User: The target is small ribosomal subunit protein uS15 from Bacteroides thetaiotaomicron.

Target sequence: MYLDAAEKQEIFGKYGKSNSDTGSTEAQIALFSYRISHLTEHMKLNRKDYSTERALTMLVAKRRRLLNYLKDKDITRYRSIVKELGLRK

Starting antibody Fv, with heavy (HC) and light (LC) chains each numbered sequentially: VH: QVQLVQSGAEVKKPGSSVKVSCKASGGYFLYLAISWVRQAPGQGLEYLGWIYVYDGETKYNEKFKGRVTITADKSTSTAYMELSSLRSEDTAVYYCARGIKLGNLFLPLRYWGQGTMVTVSS VL: DVVMTQSPLSLPVTLGQPASISCRSSQSVLLSSINSDLYWFQQRPGQSPRRLIYKISNRDSGVPDRFSGSGSGTDFTLKISRVEAEDVGVYYCMQEDGGQVTFGQGTKLEIK

Backbone model:
Amino acid sequence: MYLDAAEKQEIFGKYGKSNSDTGSTEAQIALFSYRISHLTEHMKLNRKDYSTERALTMLVAKRRRLLNYLKDKDITRYRSIVKELGLRK
Amino acid sequence: QVQLVQSGAEVKKPGSSVKVSCKASGGYFLYLAISWVRQAPGQGLEYLGWIYVYDGETKYNEKFKGRVTITADKSTSTAYMELSSLRSEDTAVYYCARGIKLGNLFLPLRYWGQGTMVTVSS
Amino acid sequence: DVVMTQSPLSLPVTLGQPASISCRSSQSVLLSSINSDLYWFQQRPGQSPRRLIYKISNRDSGVPDRFSGSGSGTDFTLKISRVEAEDVGVYYCMQEDGGQVTFGQGTKLEIK
Repeated sequence: MYLDAAEKQEIFGKYGKSNSDTGSTEAQIALFSYRISHLTEHMKLNRKDYSTERALTMLVAKRRRLLNYLKDKDITRYRSIVKELGLRK
Repeated sequence: QVQLVQSGAEVKKPGSSVKVSCKASGGYFLYLAISWVRQAPGQGLEYLGWIYVYDGETKYNEKFKGRVTITADKSTSTAYMELSSLRSEDTAVYYCARGIKLGNLFLPLRYWGQGTMVTVSS
Repeated sequence: DVVMTQSPLSLPVTLGQPASISCRSSQSVLLSSINSDLYWFQQRPGQSPRRLIYKISNRDSGVPDRFSGSGSGTDFTLKISRVEAEDVGVYYCMQEDGGQVTFGQGTKLEIK
């Protein structure tokens, strides 16, 4: 399951700093978190789906890189997004 | 395209209960927040509460606490709102609406159902 | 409890002229948190409500650019730059805070 195009755009608008900030780091972290949650539930029911497991691993790595970037750039924004999405350190 | 289709109009007597259904079609139901909103004839919108389908978390407008129950059935992609101890002032159109939720991220009321008229009369 | 107060409650407007609807919240909207947000809705006669604006000023897809939202703190405004016949209906503001949702009482826009 995934978000439709309008819902993805809404997430970018929610986290954008200006009307032109459509690629904000927080929005991408939220989108990856949605996909990670979905694939995690899929893997609970399909434990031998190795291609999805690889995709899940890649998404987790991508989200971690974005979180690290945000932490280095702006610790306040990092703390906010971690709290808002319920992410673990 | 995702649509929300609600059950048909109901006529109820005071003191009874009503249960309105809201079926989501064309998408995956789990990551939706389904909200319920009512509108008495000629009046404004009044929020009842929401359910996060993924984990069953609910939140209710305190005005209706104890009378409203919101549930969801993942297997049929259907949410329900039950209002008990009905009174004439509960006569209204009841809407479901969908948004998305992830942790504390909450983007409610993006897409709306067609509404269900509930009439409470003796 | 949050109270959302709209003004005016009735707004007759000449076609092609601007319209402005105010919304005041009893509690400040925290712009930095996904736990707090301000929305605008339109309800045309005989239809379900439609969301127009989220996060104070972001138009939903398909909403004409003649609609704009602005404001901060407790005071918010929905503007229609040039009213068209299809804009007749009732407009609601809504605050969401920590999953608690409160609507304003509505503003009925009519063509005079």

Model: Every structure and binding outcome here is computed rather than measured.

User: What do HC Leu102Phe and LC Gly99Leu do together?

Model: Predicted affinity decreases. In CDR-H3, Phe102 keeps leucine's packing against target Ser33 and Tyr34 and adds Ser37 and Leu85, while LC position 99 makes no stable contact either way. HC Ile100 loses target Ile11, but neither mutation can be blamed individually. The start remains the running best.

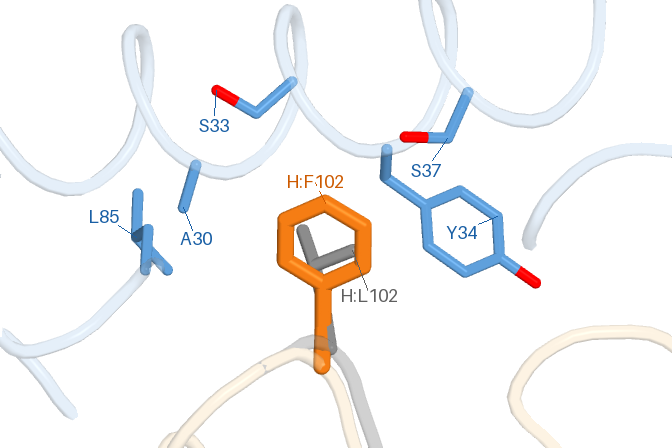
HC Leu102Phe, old side chain gray and new orange, with target Ser33, Tyr34, Ser37 and Leu85 in blue. Each close-up shows one of several predicted models, with close polar atoms joined by dashes; the discussion ignores those that don't recur across predictions.

User: What about HC Tyr28Ser with HC Leu105Ile?

Model: This variant is less likely to bind, by the model, and is dropped. Originally, Tyr28 in CDR-H1 rests against target Met1 and His38, and Leu105 in CDR-H3 against target Lys14, Tyr15 and Leu85. The variant cannot be placed reliably, so its contacts are unknown.

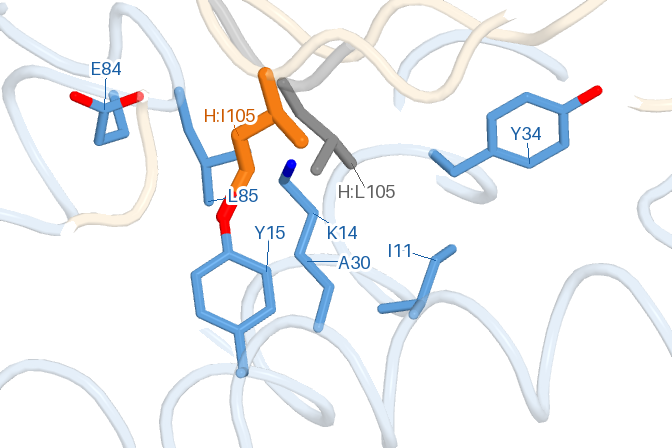
HC Leu105Ile with target Lys14, Tyr15 and Leu85.

User: And HC Ile100Leu?

Model: It is predicted to be tolerated, without improving on the running best. Both CDR-H3 side chains contact target Glu7 and Ile11, and leucine also reaches Leu3. Their similar size and hydrophobicity probably let either serve. Ile100 stays.

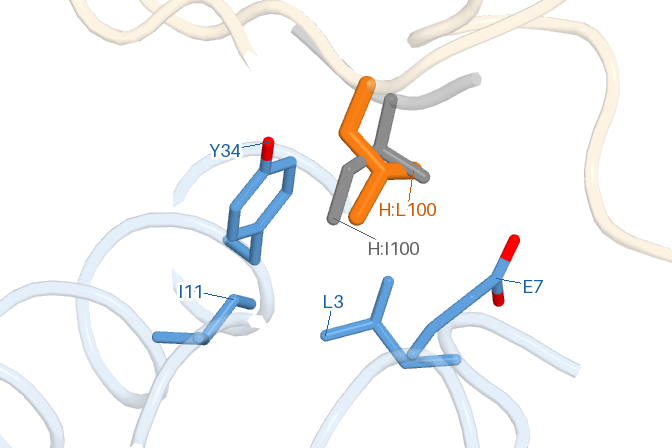
HC Ile100Leu with target Leu3, Glu7 and Ile11.

User: How does LC Ile34Val fare?

Model: Predicted affinity is about unchanged, so isoleucine stays. In CDR-L1, it only grazes target Glu84, and valine only brushes target Ser80, suggesting there is little packing to lose.

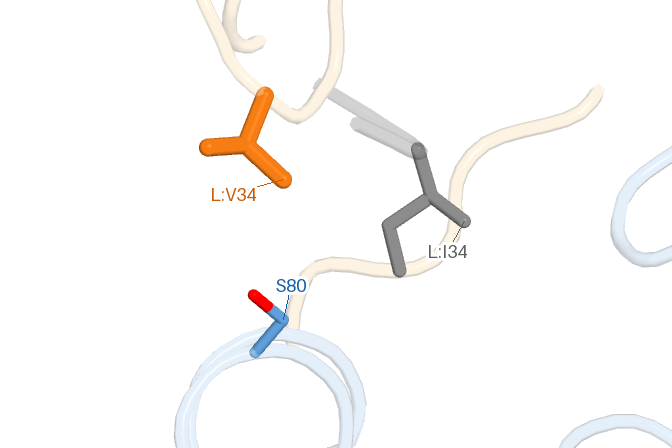
LC Ile34Val near target Ser80, with the old binder overlaid on the new pose.

User: What happens with HC Tyr31His?

Model: The modelled interaction gets stronger, making this the running best. Tyrosine in CDR-H1 lies against target Tyr34, Ser37 and His38, with hydrogen bonds involving backbone atoms. Histidine keeps the Tyr34 and Ser37 packing and hydrogen-bonds to the Ser37 side chain. The smaller polar ring may fit that hydroxyl better.

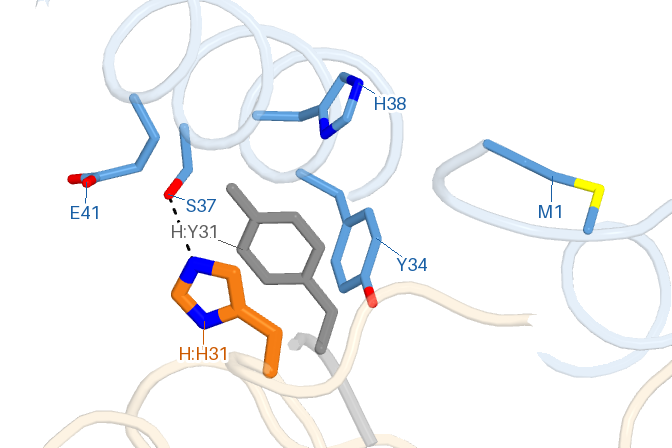
HC Tyr31His with target Tyr34, Ser37 and His38.

User: With His31 in place, what does HC Arg98Tyr do?

Model: It is predicted to be damaging and is not kept. Arginine in CDR-H3 forms a salt bridge with target Glu7, whereas neutral tyrosine finds no lasting contact. Losing the charge pair is the likely cost.

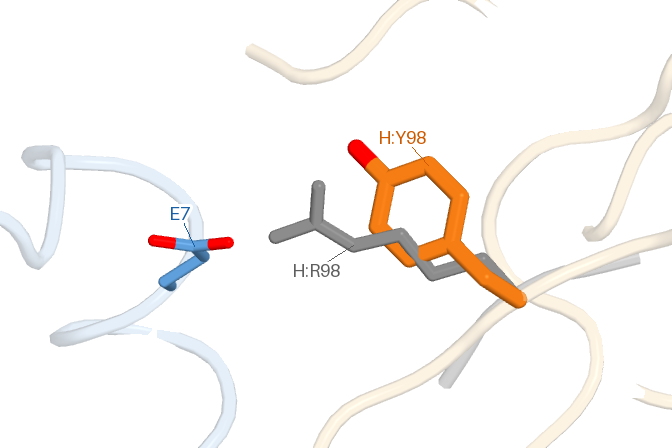
HC Arg98Tyr with target Glu7.

User: What about HC Tyr28Ser alone?

Model: The modelled interaction holds about level. Tyrosine's packing against target His38 gives way to serine hydrogen bonds with target Tyr34 and the Tyr2 backbone. Losses elsewhere, including the HC Arg98 salt bridge, may offset these gains. The running best keeps Tyr28.

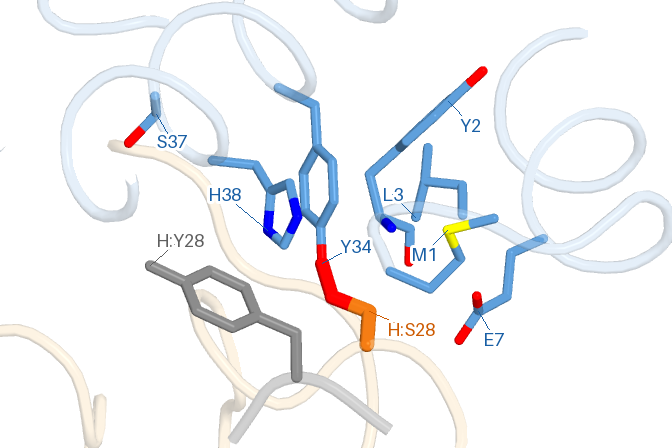
HC Tyr28Ser with target Tyr2, Tyr34 and His38.

User: And HC Tyr28Ser plus HC Leu105Ile, now alongside His31?

Model: This is expected to be a weaker binder, so neither is kept. Ser28 again trades target His38 for Tyr34. Ile105 retains target Tyr15 and Leu85 but loses leucine's contacts with Lys14 and Glu84, including a backbone hydrogen bond. Since Ser28 alone is neutral, isoleucine is the likelier cause, perhaps because it branches next to the backbone.

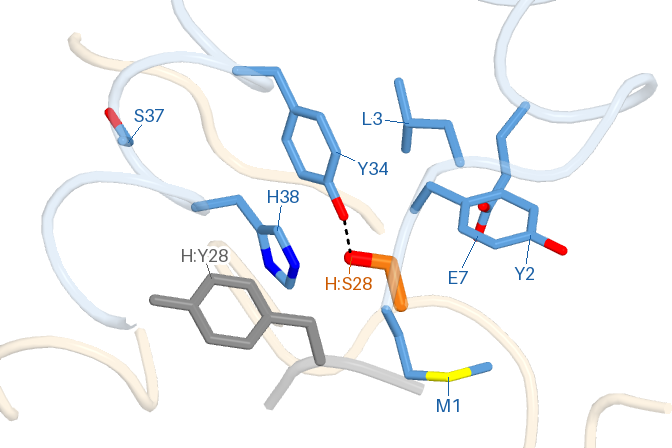
HC Tyr28Ser with target Met1, Tyr34 and His38.

User: What comes of pairing HC Leu102Phe with HC Asn104Arg?

Model: Predicted affinity increases, and both join the running best. Phe102 again extends the packing from target Ser33 and Tyr34 to Ser37 and Leu85. Nearby in CDR-H3, Arg104 keeps asparagine's contacts with target Glu84 and swaps a hydrogen bond to the target Lys83 backbone for packing against that residue, despite their like charges. Broader packing may explain the gain, but no step isolates either mutation.

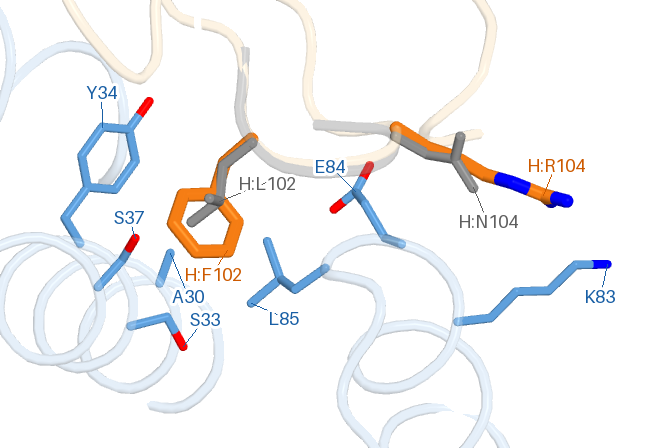
HC Leu102Phe and Asn104Arg with target Ser33, Tyr34, Ser37, Lys83, Glu84 and Leu85.

User: What if the next step is HC Phe102Trp?

Model: The modelled interaction gets weaker, so Phe102 stays. Tryptophan touches the same residues and adds a hydrogen bond to the target Leu85 backbone, but HC His31 loses its hold on target Ser37. The larger ring may displace its neighbours.

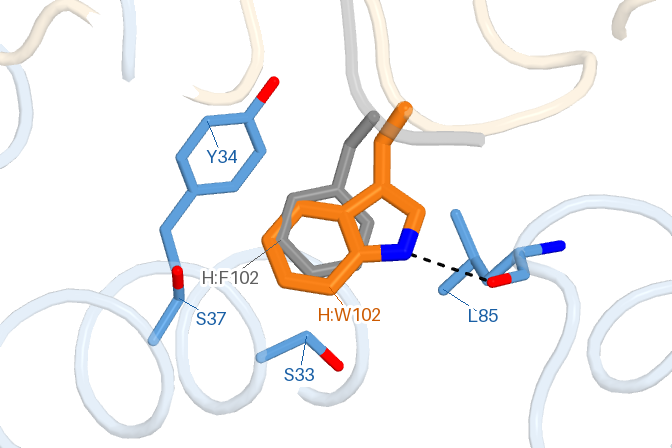
HC Phe102Trp with target Ser33, Tyr34, Ser37 and Leu85.

User: How about HC Lys101Ile?

Model: Predicted affinity decreases sharply, and lysine stays. Its backbone hydrogen-bonds to target Tyr34, while isoleucine makes no persistent contact, and HC His31 loses contacts too. Because the lost bond comes from the backbone, the side chain's effect is probably indirect, perhaps through the shape of CDR-H3.

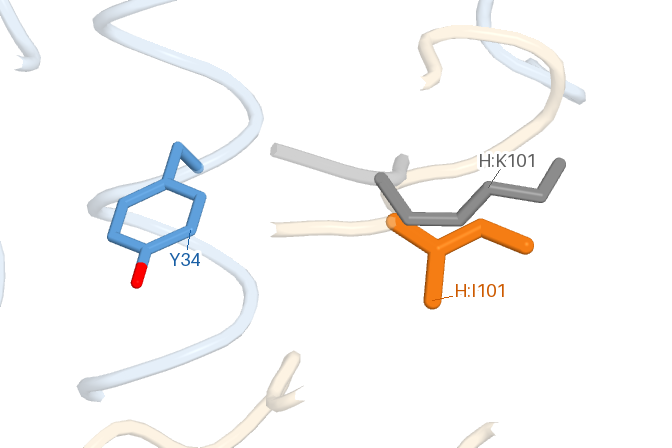
HC Lys101Ile with target Tyr34.

User: And HC Leu105Phe?

Model: This is expected to be a much weaker binder and is set aside. Phenylalanine keeps target Lys14 and Tyr15 and gains Ile11, but gives up Glu84 and Leu85. Leucine's shape seems better suited to bridging these two stretches of the target.

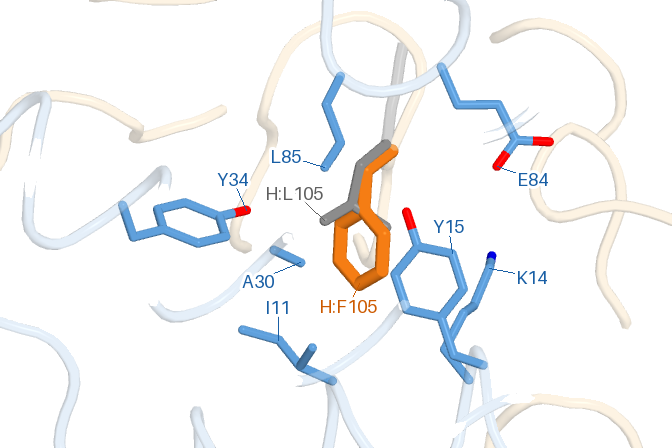
HC Leu105Phe with target Ile11, Lys14, Tyr15, Glu84 and Leu85.

User: What does HC Arg104Tyr change?

Model: It is predicted to be tolerated, with no clear gain, so Arg104 stays. Tyrosine loses both the packing and the like-charge proximity with target Lys83, while preserving the packing and backbone hydrogen bond with target Glu84. Arginine itself therefore seems dispensable.

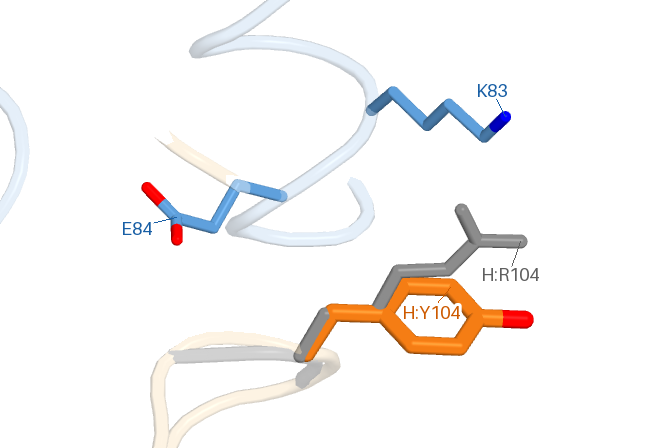
HC Arg104Tyr with target Lys83 and Glu84.

User: How does HC Arg110Gln fare?

Model: By the model, it is less likely to bind, and is dropped. Arginine in CDR-H3 only skims target Ala6 and Glu10, whereas glutamine contacts Glu10 and hydrogen-bonds to it. These local contacts don't explain the result. Losing positive charge near an acidic patch may matter, as may reduced packing by HC Ile100.

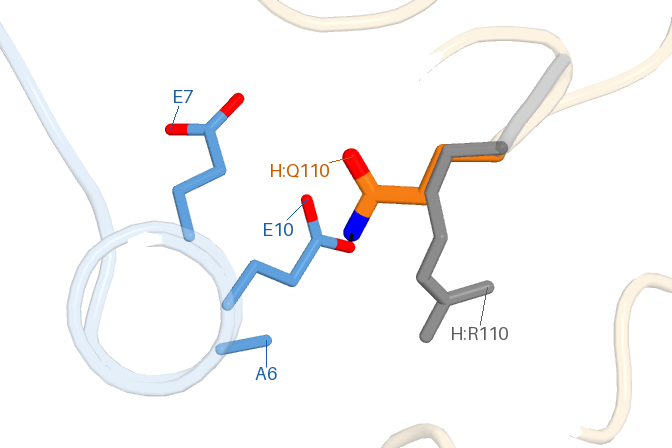
HC Arg110Gln with target Ala6, Glu7 and Glu10.

User: What about LC Ile34Lys?

Model: It is predicted to be slightly advantageous and enters the running best. In this background, isoleucine touches target Tyr15 and Glu84, and its backbone hydrogen-bonds to target Lys14. Lysine has no settled partner, so the contacts leave this small gain unexplained.

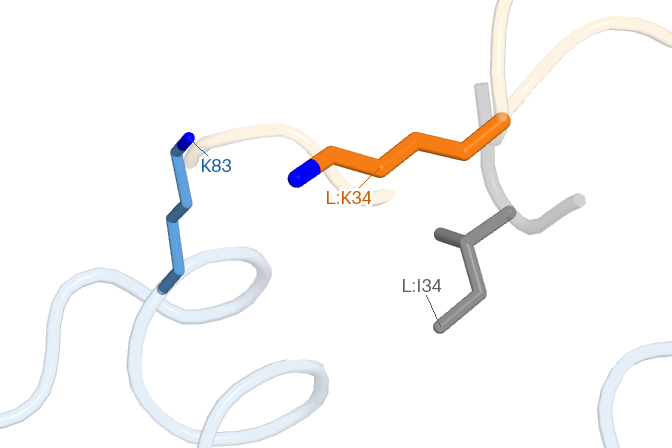
LC Ile34Lys near target Lys83, with the old binder overlaid on the new pose.

User: Which design is best overall?

Model: The one carrying HC Tyr31His, Leu102Phe and Asn104Arg with LC Ile34Lys. It is expected to be a far stronger binder than the start, and its interface is confidently predicted.

Its sequence: VH: QVQLVQSGAEVKKPGSSVKVSCKASGGYFLHLAISWVRQAPGQGLEYLGWIYVYDGETKYNEKFKGRVTITADKSTSTAYMELSSLRSEDTAVYYCARGIKFGRLFLPLRYWGQGTMVTVSS VL: DVVMTQSPLSLPVTLGQPASISCRSSQSVLLSSKNSDLYWFQQRPGQSPRRLIYKISNRDSGVPDRFSGSGSGTDFTLKISRVEAEDVGVYYCMQEDGGQVTFGQGTKLEIK

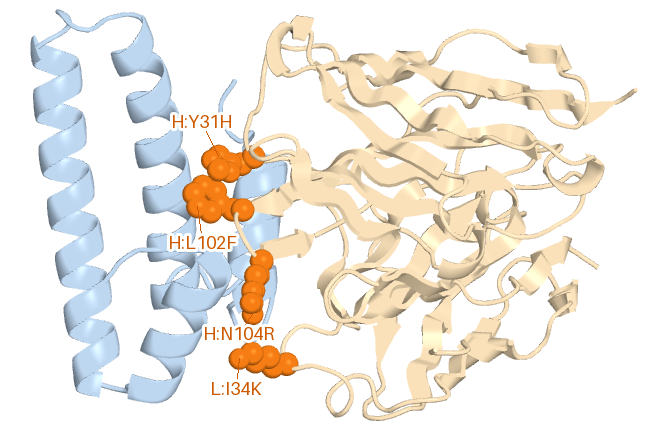
The final complex, target pale blue and binder pale orange, with side chains that differ from the start as orange spheres.

User: What does this target want from a binder?

Model: The predictions favor a CDR-H3 with closely fitted hydrophobic side chains: isoleucine or leucine at HC 100 against target Glu7 and Ile11, phenylalanine at HC 102 against target Tyr34 and Leu85, and leucine at HC 105 between target Tyr15 and Leu85. Phe102 is favored in combination with arginine or tyrosine at HC 104, whose backbone pairs with target Glu84.

Around that core, they favor HC His31 for bonding to target Ser37, HC Arg98 opposite target Glu7, and retaining HC Lys101 and Arg110. LC Asp37 and Arg51 add modelled salt bridges to target Lys14 and Glu10, respectively, though no step tests them.

They disfavor tryptophan at HC 102, isoleucine at HC 101, phenylalanine and probably isoleucine at HC 105, and the neutral replacements tried at HC 98 and 110. An added contact alone does not ensure higher predicted affinity, since its neighbours may lose theirs.